# Substitutions in a Minibinder Against MraZ

The target was the transcriptional regulator MraZ from Actinomycetota.

Target sequence: MFTGTFEPKLDDKGRVFLPAKIREDMGEQLVLTKGQDRCIYVYPVETFNERAQSIISAPTSSKQVRNWRRVFMASAFQEAPDRQGRISLPAELRSYAGLGRQLTVIGVGDHAEIWNSEAWEEVLTVEDDAFSDTNEEIFPGMF

Starting binder sequence: SAAELLAEFLAFMEEVDERALAEVREEGRPNDPERYRELNRRHKPARMALHNRLLAERARERAAQ

Here is the predicted structure of the unmutated complex.
């Protein structure tokens, strides 16, 4: 289970130190792909395979949803952290997420997300307001 | 190449989706989510194999840069 918020920096070669708390539960291989909110999703390989099967087999007649699933799979890159714990972020994913040098890495349960730090702060400001106002509506009976 | 494997993967995904939707429609079950899931699951081995080839080729090409 991945939790926490970390602020590593992207180096000149497009690599980032994966926080030790995140890295210790990722295993030797991980998968990077596009996130829904202009971020990078980071999965352990086994978790990615399970999530992908669930997403692909979900029943839908929506062409939009099927196209999204295709992009999710098609944008995947398998990476291994180097001996120092860095992962190389593919240029395609850095461009998609609008990554600068300041990054925010968050753990969100079964995966981690890599964000442009400024973009994350904007999302967090909006989500803090919505979280306070709409928790019961999003997760009925959970809070 | 990774570009060729990507094109093959996208075509495979589109073809599988179109076949599964056509089959549930031909069976008179266009709103049967479990039947769609069953048909989709038949393609899992081929989809995984092709996707793994794409990932491996991407890794090989990135390492050569």
């Amino acid at each position: 289970m991945f939790t926490g918020t970390f602020e590593p920096k992207l180096d000149d070669k497009g690599r980032v130190f994966l926080p030790a708390k995140i890295r210790e539960d990722m295993g030797e291989q991980l998968v990077l792909t596009k996130g829904q909110d202009r971020c990078i999703y980071v999965y352990p390989v086994e978790t990615f395979n399970e999530r992908a099967q669930s997403i692909i087999s979900a029943p839908t007649s929506s062409k939009q949803v099927r196209n999204w699933r295709r992009v999710f799979m098609a944008s995947a890159f398998q990476e291994a952290p180097d001996r120092q714990g860095r992962i190389s972020l593919p240029a395609e994913l850095r461009s998609y997420a609008g990554l600068g040098r300041q990054l925010t890495v968050i753990g969100v349960g079964d995966h981690a997300e890599i964000w442009n730090s400024e973009a994350w702060e904007e999302v967090l400001t909006v989500e803090d307001d919505a979280f306070s106002d709409t928790n019961e509506e999003i997760f009925p009976g959970m809070f | 190449s990774a570009a060729e494997l990507l094109a093959e993967f996208l075509a495979f995904m589109e073809e599988v989706d179109e076949r599964a939707l056509a089959e549930v429609r031909e069976e008179g079950r266009p709103n049967d989510p479990e039947r769609y899931r069953e048909l989709n699951r038949r393609h899992k081995p081929a989809r995984m194999a092709l996707h793994n080839r794409l990932l491996a080729e991407r890794a090989r090409e990135r390492a050569a840069q």

All structures and outcomes described here were computed, and none was measured in an experiment.

## Round 1: L55I

Binder residue L55, in helix 2, rested against target A76, F77 and Q78. Its substitution with isoleucine was computed to be unfavorable, and the starting binder remained the parent sequence. The variant could not be placed reliably on the target. Isoleucine branches closer to the backbone than leucine and may have fitted this surface less well.

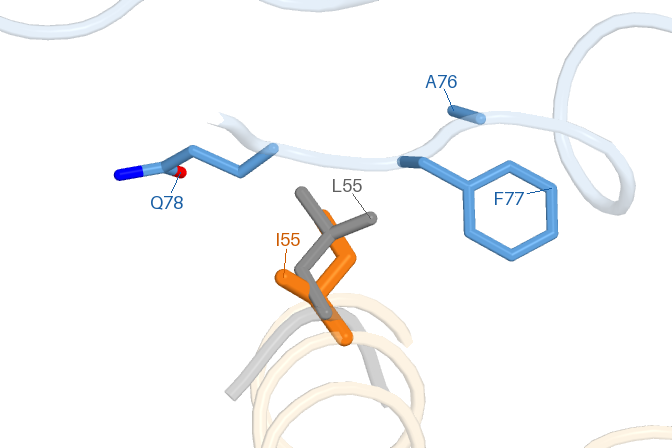
L55I beside target A76, F77 and Q78, with the old side chain in gray, the new one in orange and target residues in blue. Dashes in these pictures mark polar contacts in a single prediction; the description keeps to bonds found in a majority of the models.

## Round 2: M13G + E14N + N40S

In binder helix 1, M13 touched target I56 and R70, and E14 also touched R70. Binder N40, in helix 2, met target I56. Predicted affinity was much lower, so the parent sequence was kept. No dependable binding pose emerged. Glycine removes side-chain packing and tends to destabilize helices, although its share of the loss was not isolated.

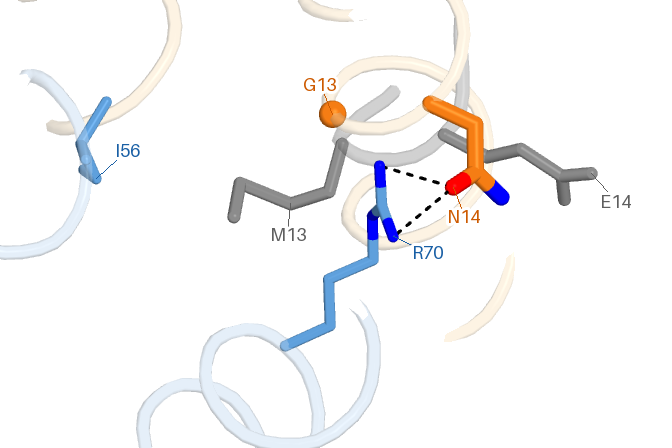
E14N and M13G with target I56 and R70.

## Round 3: E14M + L21Y + R58D

Binder E14 lay against target R70, while L21 only grazed target T60 and R66. In helix 2, R58 hydrogen-bonded to the target backbone at A74 and A76 and leaned on F77. The combination was predicted to impair binding severely and was dropped. Its bound arrangement was uncertain, but a short aspartate would be unlikely to replace arginine as a donor to backbone carbonyls.

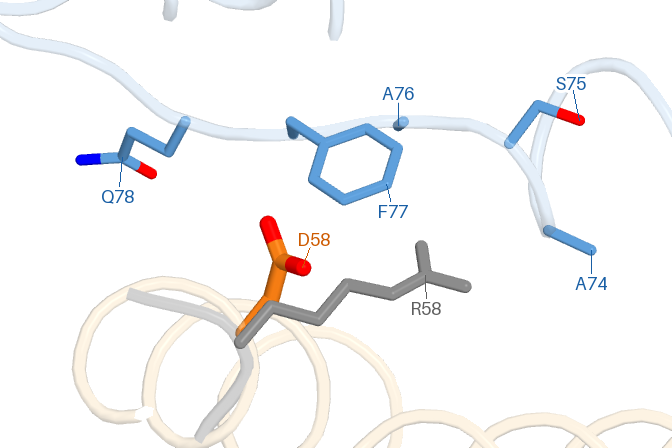
R58D, overlaid on the parent's pose, with target residues A74 to Q78.

## Round 4: L10S + R47L + H51V

Binder L10 brushed target R70 and A74. In helix 2, R47 hydrogen-bonded to target Q53 and touched I56, while H51 contacted target F48 and M73 and bonded to the M73 backbone. Predicted affinity was lower, leaving the parent sequence in place. Without a reliable model of the complex, the loss could not be traced to any one substitution.

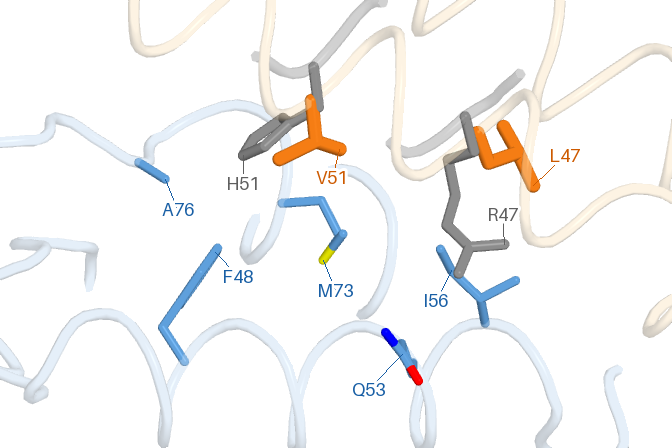
H51V and R47L among target F48, Q53, I56 and M73.

## Round 5: E14D + Y36N + R62M

Binder E14 contacted target R70, and Y36 contacted target P59. Near the end of helix 2, R62 lay against target F77 and P90, formed a salt bridge with E79 and hydrogen-bonded to S88. This set was computed to be unfavorable and was not retained. Its contacts could not be assigned with confidence. Methionine lacks arginine's charge and hydrogen-bond donors, which may account for part of the loss.

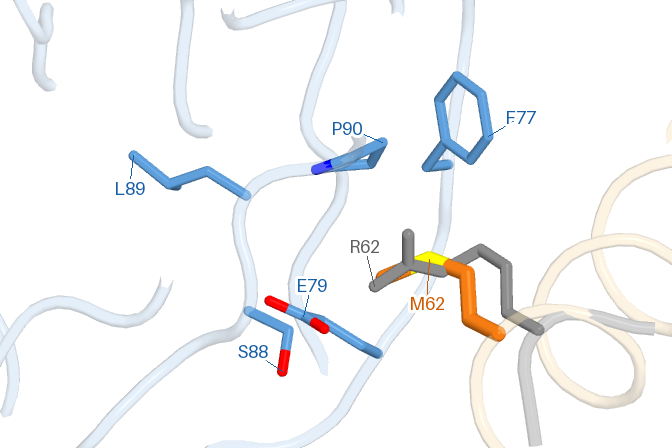
R62M with target F77, E79, S88 and P90.

## Round 6: F9Y

F9, in binder helix 1, sat against target M73. With tyrosine there, predicted affinity was much lower, and phenylalanine was kept. The variant had no well-defined pose. Since only a hydroxyl group was added, the site probably lacked either room for it or a hydrogen-bonding partner.

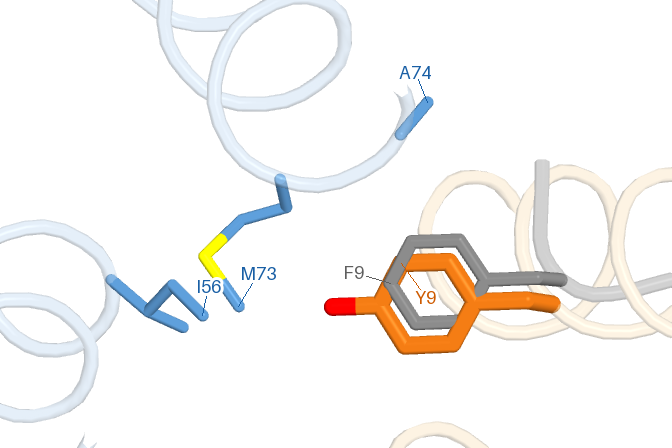
F9Y near target I56, M73 and A74.

## Round 7: D17Y + R58F + R62Y

Binder D17 touched target R66 and formed a salt bridge with R70. Binder R58 bonded to the target backbone at A74 and A76, and R62 engaged target E79 and S88. The aromatic replacements were computed to be strongly unfavorable and were discarded. No trustworthy pose was found, plausibly because charged anchors on both helices were removed at once.

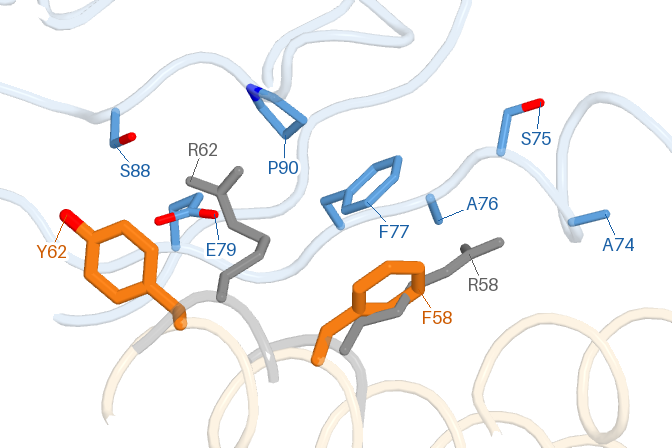
R62Y and R58F, superimposed on the parent's pose, with target A74, A76, F77, E79 and S88.

## Round 8: P33V + R58V

P33, early in binder helix 2, touched target P59, while R58 held target A74, A76 and F77. The pair was predicted to impair binding greatly, and the parent sequence stood. The variant's placement was unresolved. Valine cannot make arginine's side-chain hydrogen bonds, a likely cost, though P33V may also have contributed.

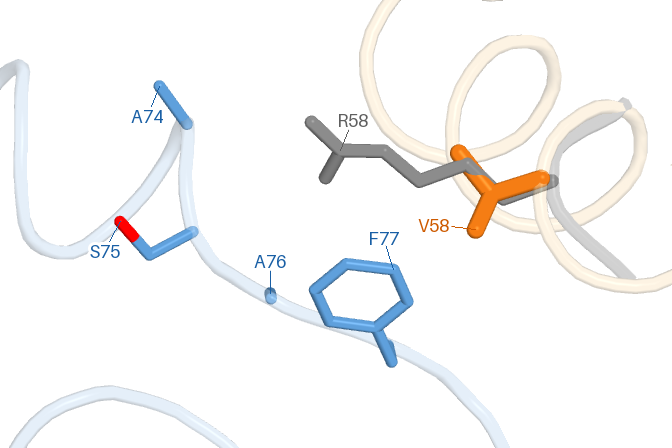
R58V, laid onto the parent's pose, beside target A74, S75, A76 and F77.

## Round 9: R47L

Binder R47 hydrogen-bonded to target Q53 and lay against I56. Leucine was predicted to improve binding greatly, and this variant became the parent sequence.

L47 kept the I56 contact and gave up the hydrogen bond. Binder D17 switched its salt bridge from target R70 to R69, K44 bonded to target S57, and M48 reached target A52, while M13 left target I56. A compact hydrophobic side chain probably suited I56 better than a long, charged one. The result also suggested that the loss in round 4 came from L10S, H51V or both.

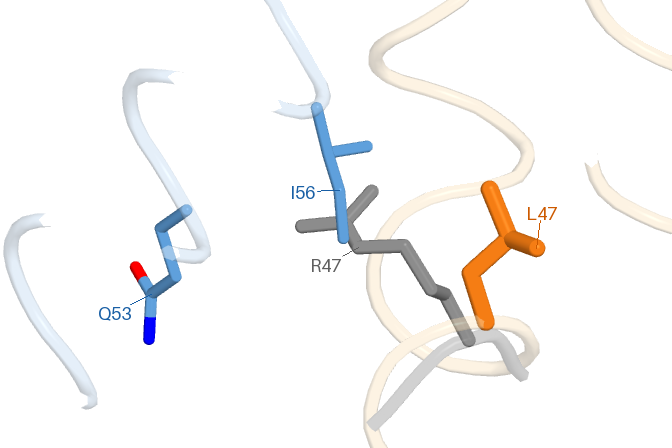
R47L with target Q53 and I56.

## Round 10: D17L

Binder D17 now touched target R66 and formed a salt bridge with R69. Predicted affinity was lower with leucine, so aspartate stayed. L17 still touched R66, and binder N40 gained packing and a backbone hydrogen bond at target I56. These gains apparently did not repay the loss of a negative charge beside the target's arginines.

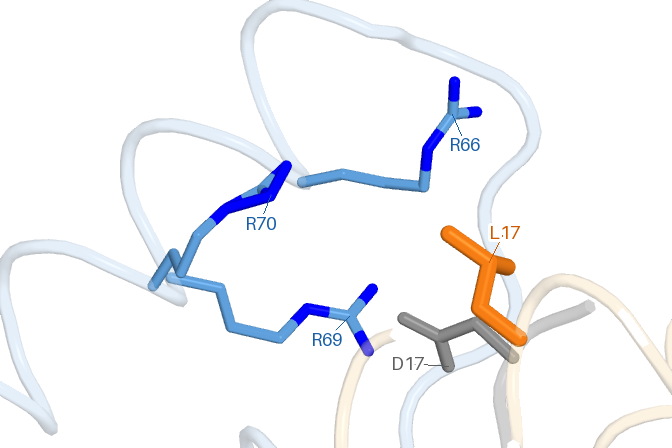
D17L facing target R66, R69 and R70.

## Round 11: R37G + R62K

In binder helix 2, R37 rested on target P59, and R62 engaged target F77, E79, S88 and P90. Predicted affinity was essentially unchanged, and the parent sequence was retained.

K62 preserved the salt bridge to E79 and hydrogen bonding to S88, which may explain the tolerance. G37 made only glancing contact, while binder Y36 shifted from target P59 to T60 and S61.

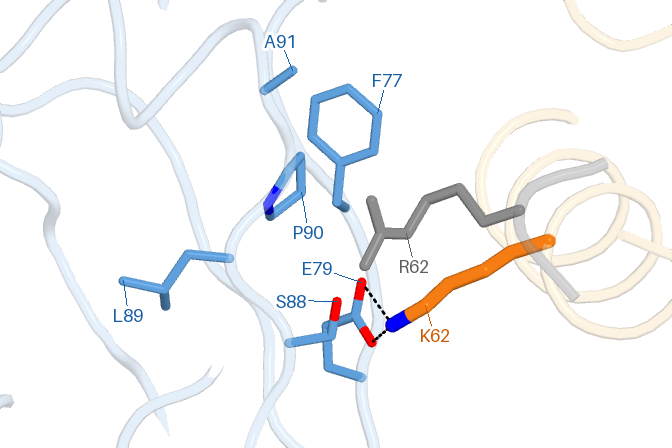
R62K with target F77, E79, S88 and P90.

## Round 12: M13L + A20Q + R37Y

Binder M13 contacted target R70 and M73, A20 in helix 1 had no consistent partner, and R37 touched target P59. Together the substitutions were computed to be favorable, and all passed into the parent sequence.

L13 lay against target R69 and R70, Q20 skimmed target T60, and Y37 covered target S57 and P59. Binder L21 also gained contact with target R66. Broader coverage around the target's P59 loop may have helped, but no single substitution could be credited.

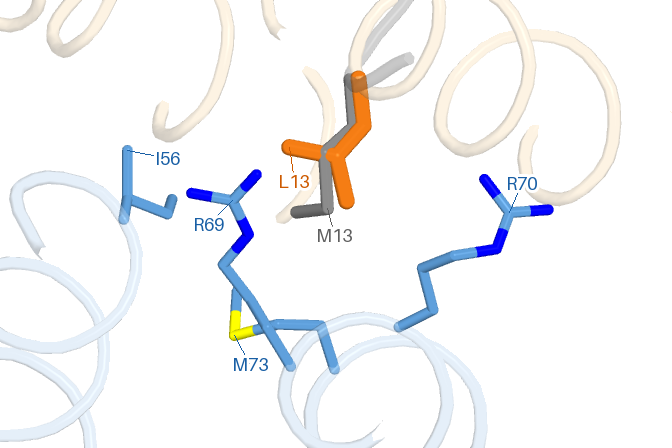
M13L among target I56, R69, R70 and M73.

## Round 13: F9L + Y37S + R58F

Binder F9 touched target M73, Y37 lay on target S57 and P59, and R58 bonded to the target backbone at A74 and A76. Predicted affinity was far lower, and the set was rejected. The complex could not be modelled confidently. Every variant lacking R58 had fared very poorly, suggesting that its hydrogen bonds mattered, although none had changed it alone.

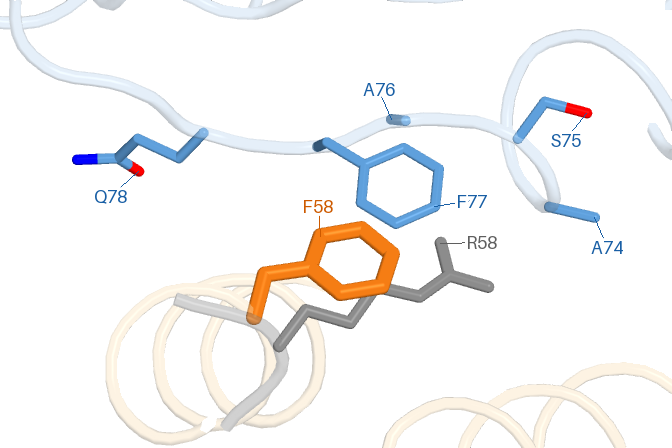
R58F, overlaid on the parent's pose, with target residues A74 to Q78.

## Round 14: D17L + L47G

Binder D17 touched target R66 and paired with R69, while L47 rested on target I56. The pair was computed to be highly unfavorable and was not carried forward.

L17 kept contact with R66 without a salt bridge, and G47 scarcely reached I56. The loss exceeded that of D17L alone, albeit on a different parent sequence, so removing the L47 side chain probably added a cost in packing or helix stability.

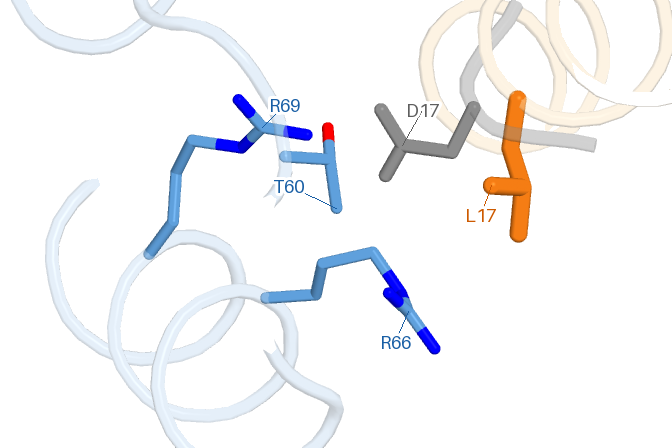
D17L with target T60, R66 and R69.

## Round 15: L13M + K44I

Binder L13 contacted target R69 and R70, and K44, in helix 2, contacted target Q53 and I56. Predicted affinity was much higher, making this variant the parent sequence.

The restored M13 kept the same partners as leucine, and I44 settled against target I56 and S57. Binder D17 gained a salt bridge with target R66, and Q20 hydrogen-bonded to target R69 and the I56 backbone, although Y37 lost its packing. Isoleucine plausibly extended the hydrophobic patch beside L47, but its effect was not separated from that of L13M.

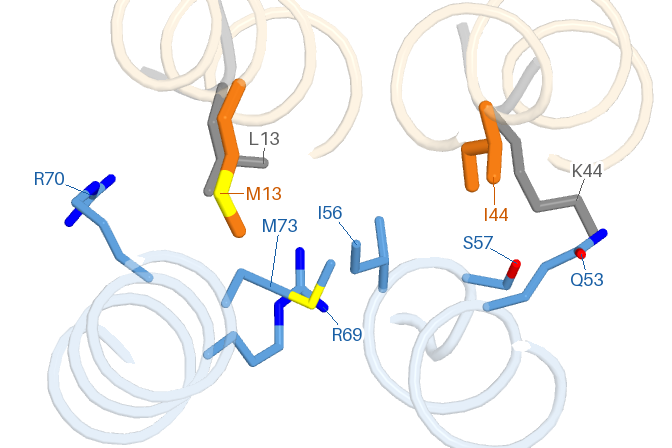
L13M and K44I with target Q53, I56, S57, R69 and R70.

## Round 16: L21F + R25F + E27W

Binder L21 leaned on target R66, while R25 and E27, in the loop between the binder's helices, lightly touched target S61. These substitutions were predicted to impair binding sharply and were set aside.

F21 contacted target S61 instead, F25 met target T60, and W27 found no stable partner. Binder D17 lost its bridge to R66, and the E26 backbone lost its hydrogen bond to S61. The bulky rings may have disturbed the fit of the loop.

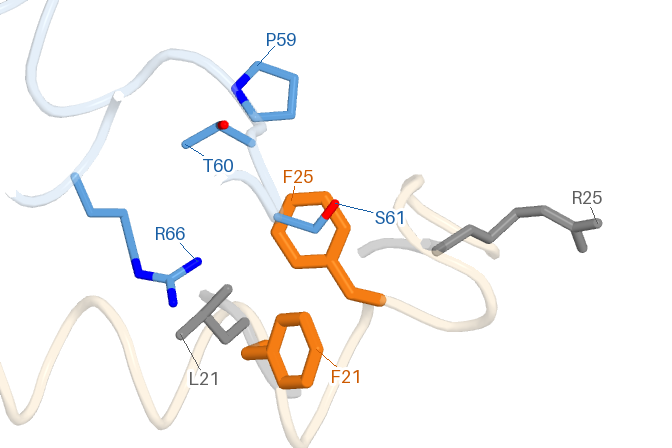
L21F and R25F near target P59, T60, S61 and R66.

## Round 17: V24A

V24, in the binder loop, nestled against target P59 and S61. Shortening it to alanine was computed to be strongly unfavorable, so valine remained.

A24 made no lasting contact. Binder D17 also lost its bridge to target R66, and Q20 its bonds to target I56 and R69. Valine therefore seemed to help position the neighboring end of helix 1.

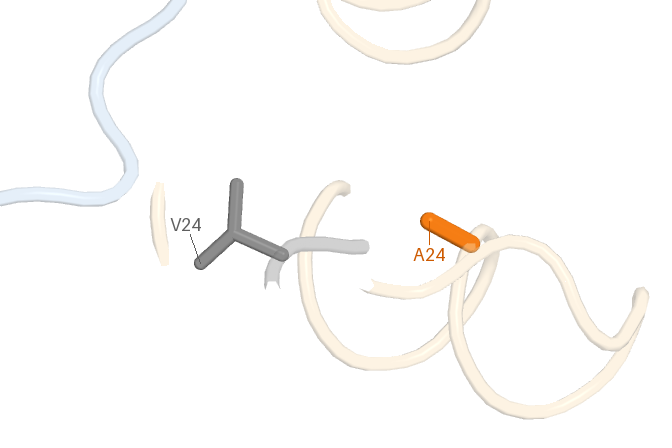
V24A, with the parent binder laid onto the variant's pose and no target residue near enough to draw.

## Round 18: M13E + L21D

Binder M13 lay along target R69 and R70, and L21 along target R66. With both made acidic, predicted affinity was much lower, and the parent sequence was kept.

E13 formed a salt bridge with R70, as did D21 with R66, but binder Q20 lost its bonds to target I56 and R69, and V24 left target P59. Nonpolar packing along the arginine side chains was probably worth more here than added charge pairing.

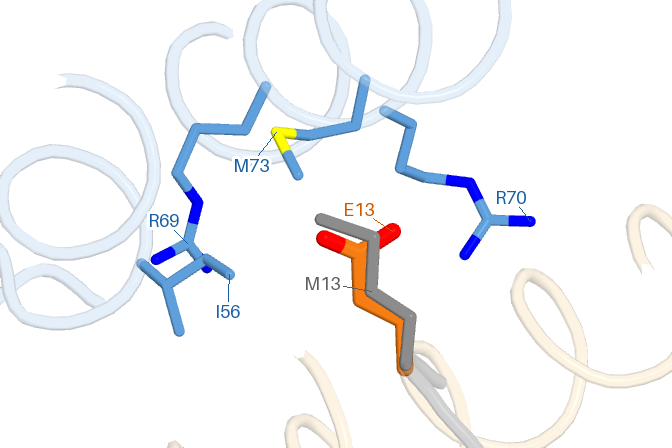
M13E with target I56, R69, R70 and M73.

## Round 19: L21T + P30D

Binder L21 contacted target R66, and loop residue P30 contacted target P59. The pair was predicted to impair binding markedly and was not adopted.

Neither new residue held a steady contact. The bridge from binder D17 to target R66 disappeared, along with the bonds from Q20 to target I56 and R69. As in round 17, reduced nonpolar packing appeared to loosen nearby polar interactions.

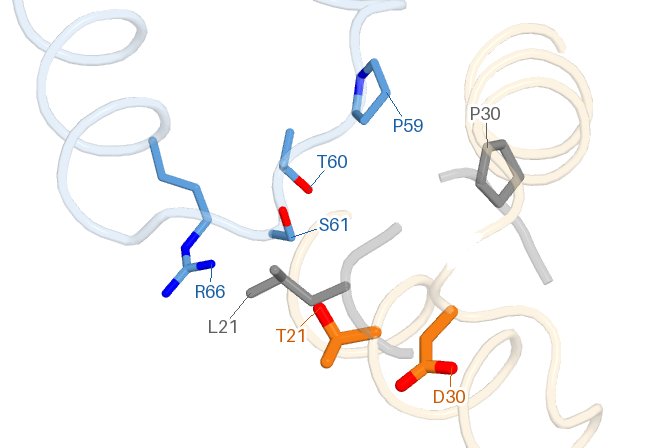
L21T and P30D beside target P59, T60, S61 and R66.

## What the predictions favor against MraZ

The best-ranked design was that of round 15, which differed from the start by A20Q + R37Y + K44I + R47L. Its predicted affinity was much higher, and its interface was modelled with confidence.

Final binder sequence: SAAELLAEFLAFMEEVDERQLAEVREEGRPNDPERYYELNRRHIPALMALHNRLLAERARERAAQ

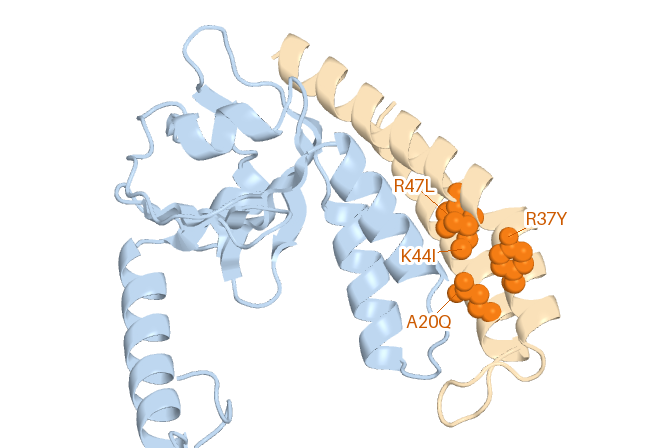
The final complex, with the target in pale blue, the binder in pale orange and side chains that differ from the start as orange spheres.

The predictions favored aliphatic side chains at binder positions 44 and 47, against target I56, with the clearest evidence for L47. Binder F9, H51 and L55 covered the surface around target M73 and A76, where shape seemed to matter, since even F9Y and L55I were unfavorable.

Facing target R66, R69 and R70, the preferred arrangement was an acid at binder position 17 and a hydrogen-bonding glutamine at 20, flanked by nonpolar residues at 13 and 21. In the binder loop, V24 and P30 supplied compact nonpolar contact with target P59. Toward the end of helix 2, the predictions favored arginine at 58 for bonding to the target backbone, and a positive residue at 62 for target E79 and S88, although both positions were varied only in combinations.

The predictions argued against trimming interface side chains at 13, 24 or 47, crowding the loop region with aromatic rings, removing the charge at 17, and trading nonpolar packing for extra salt bridges.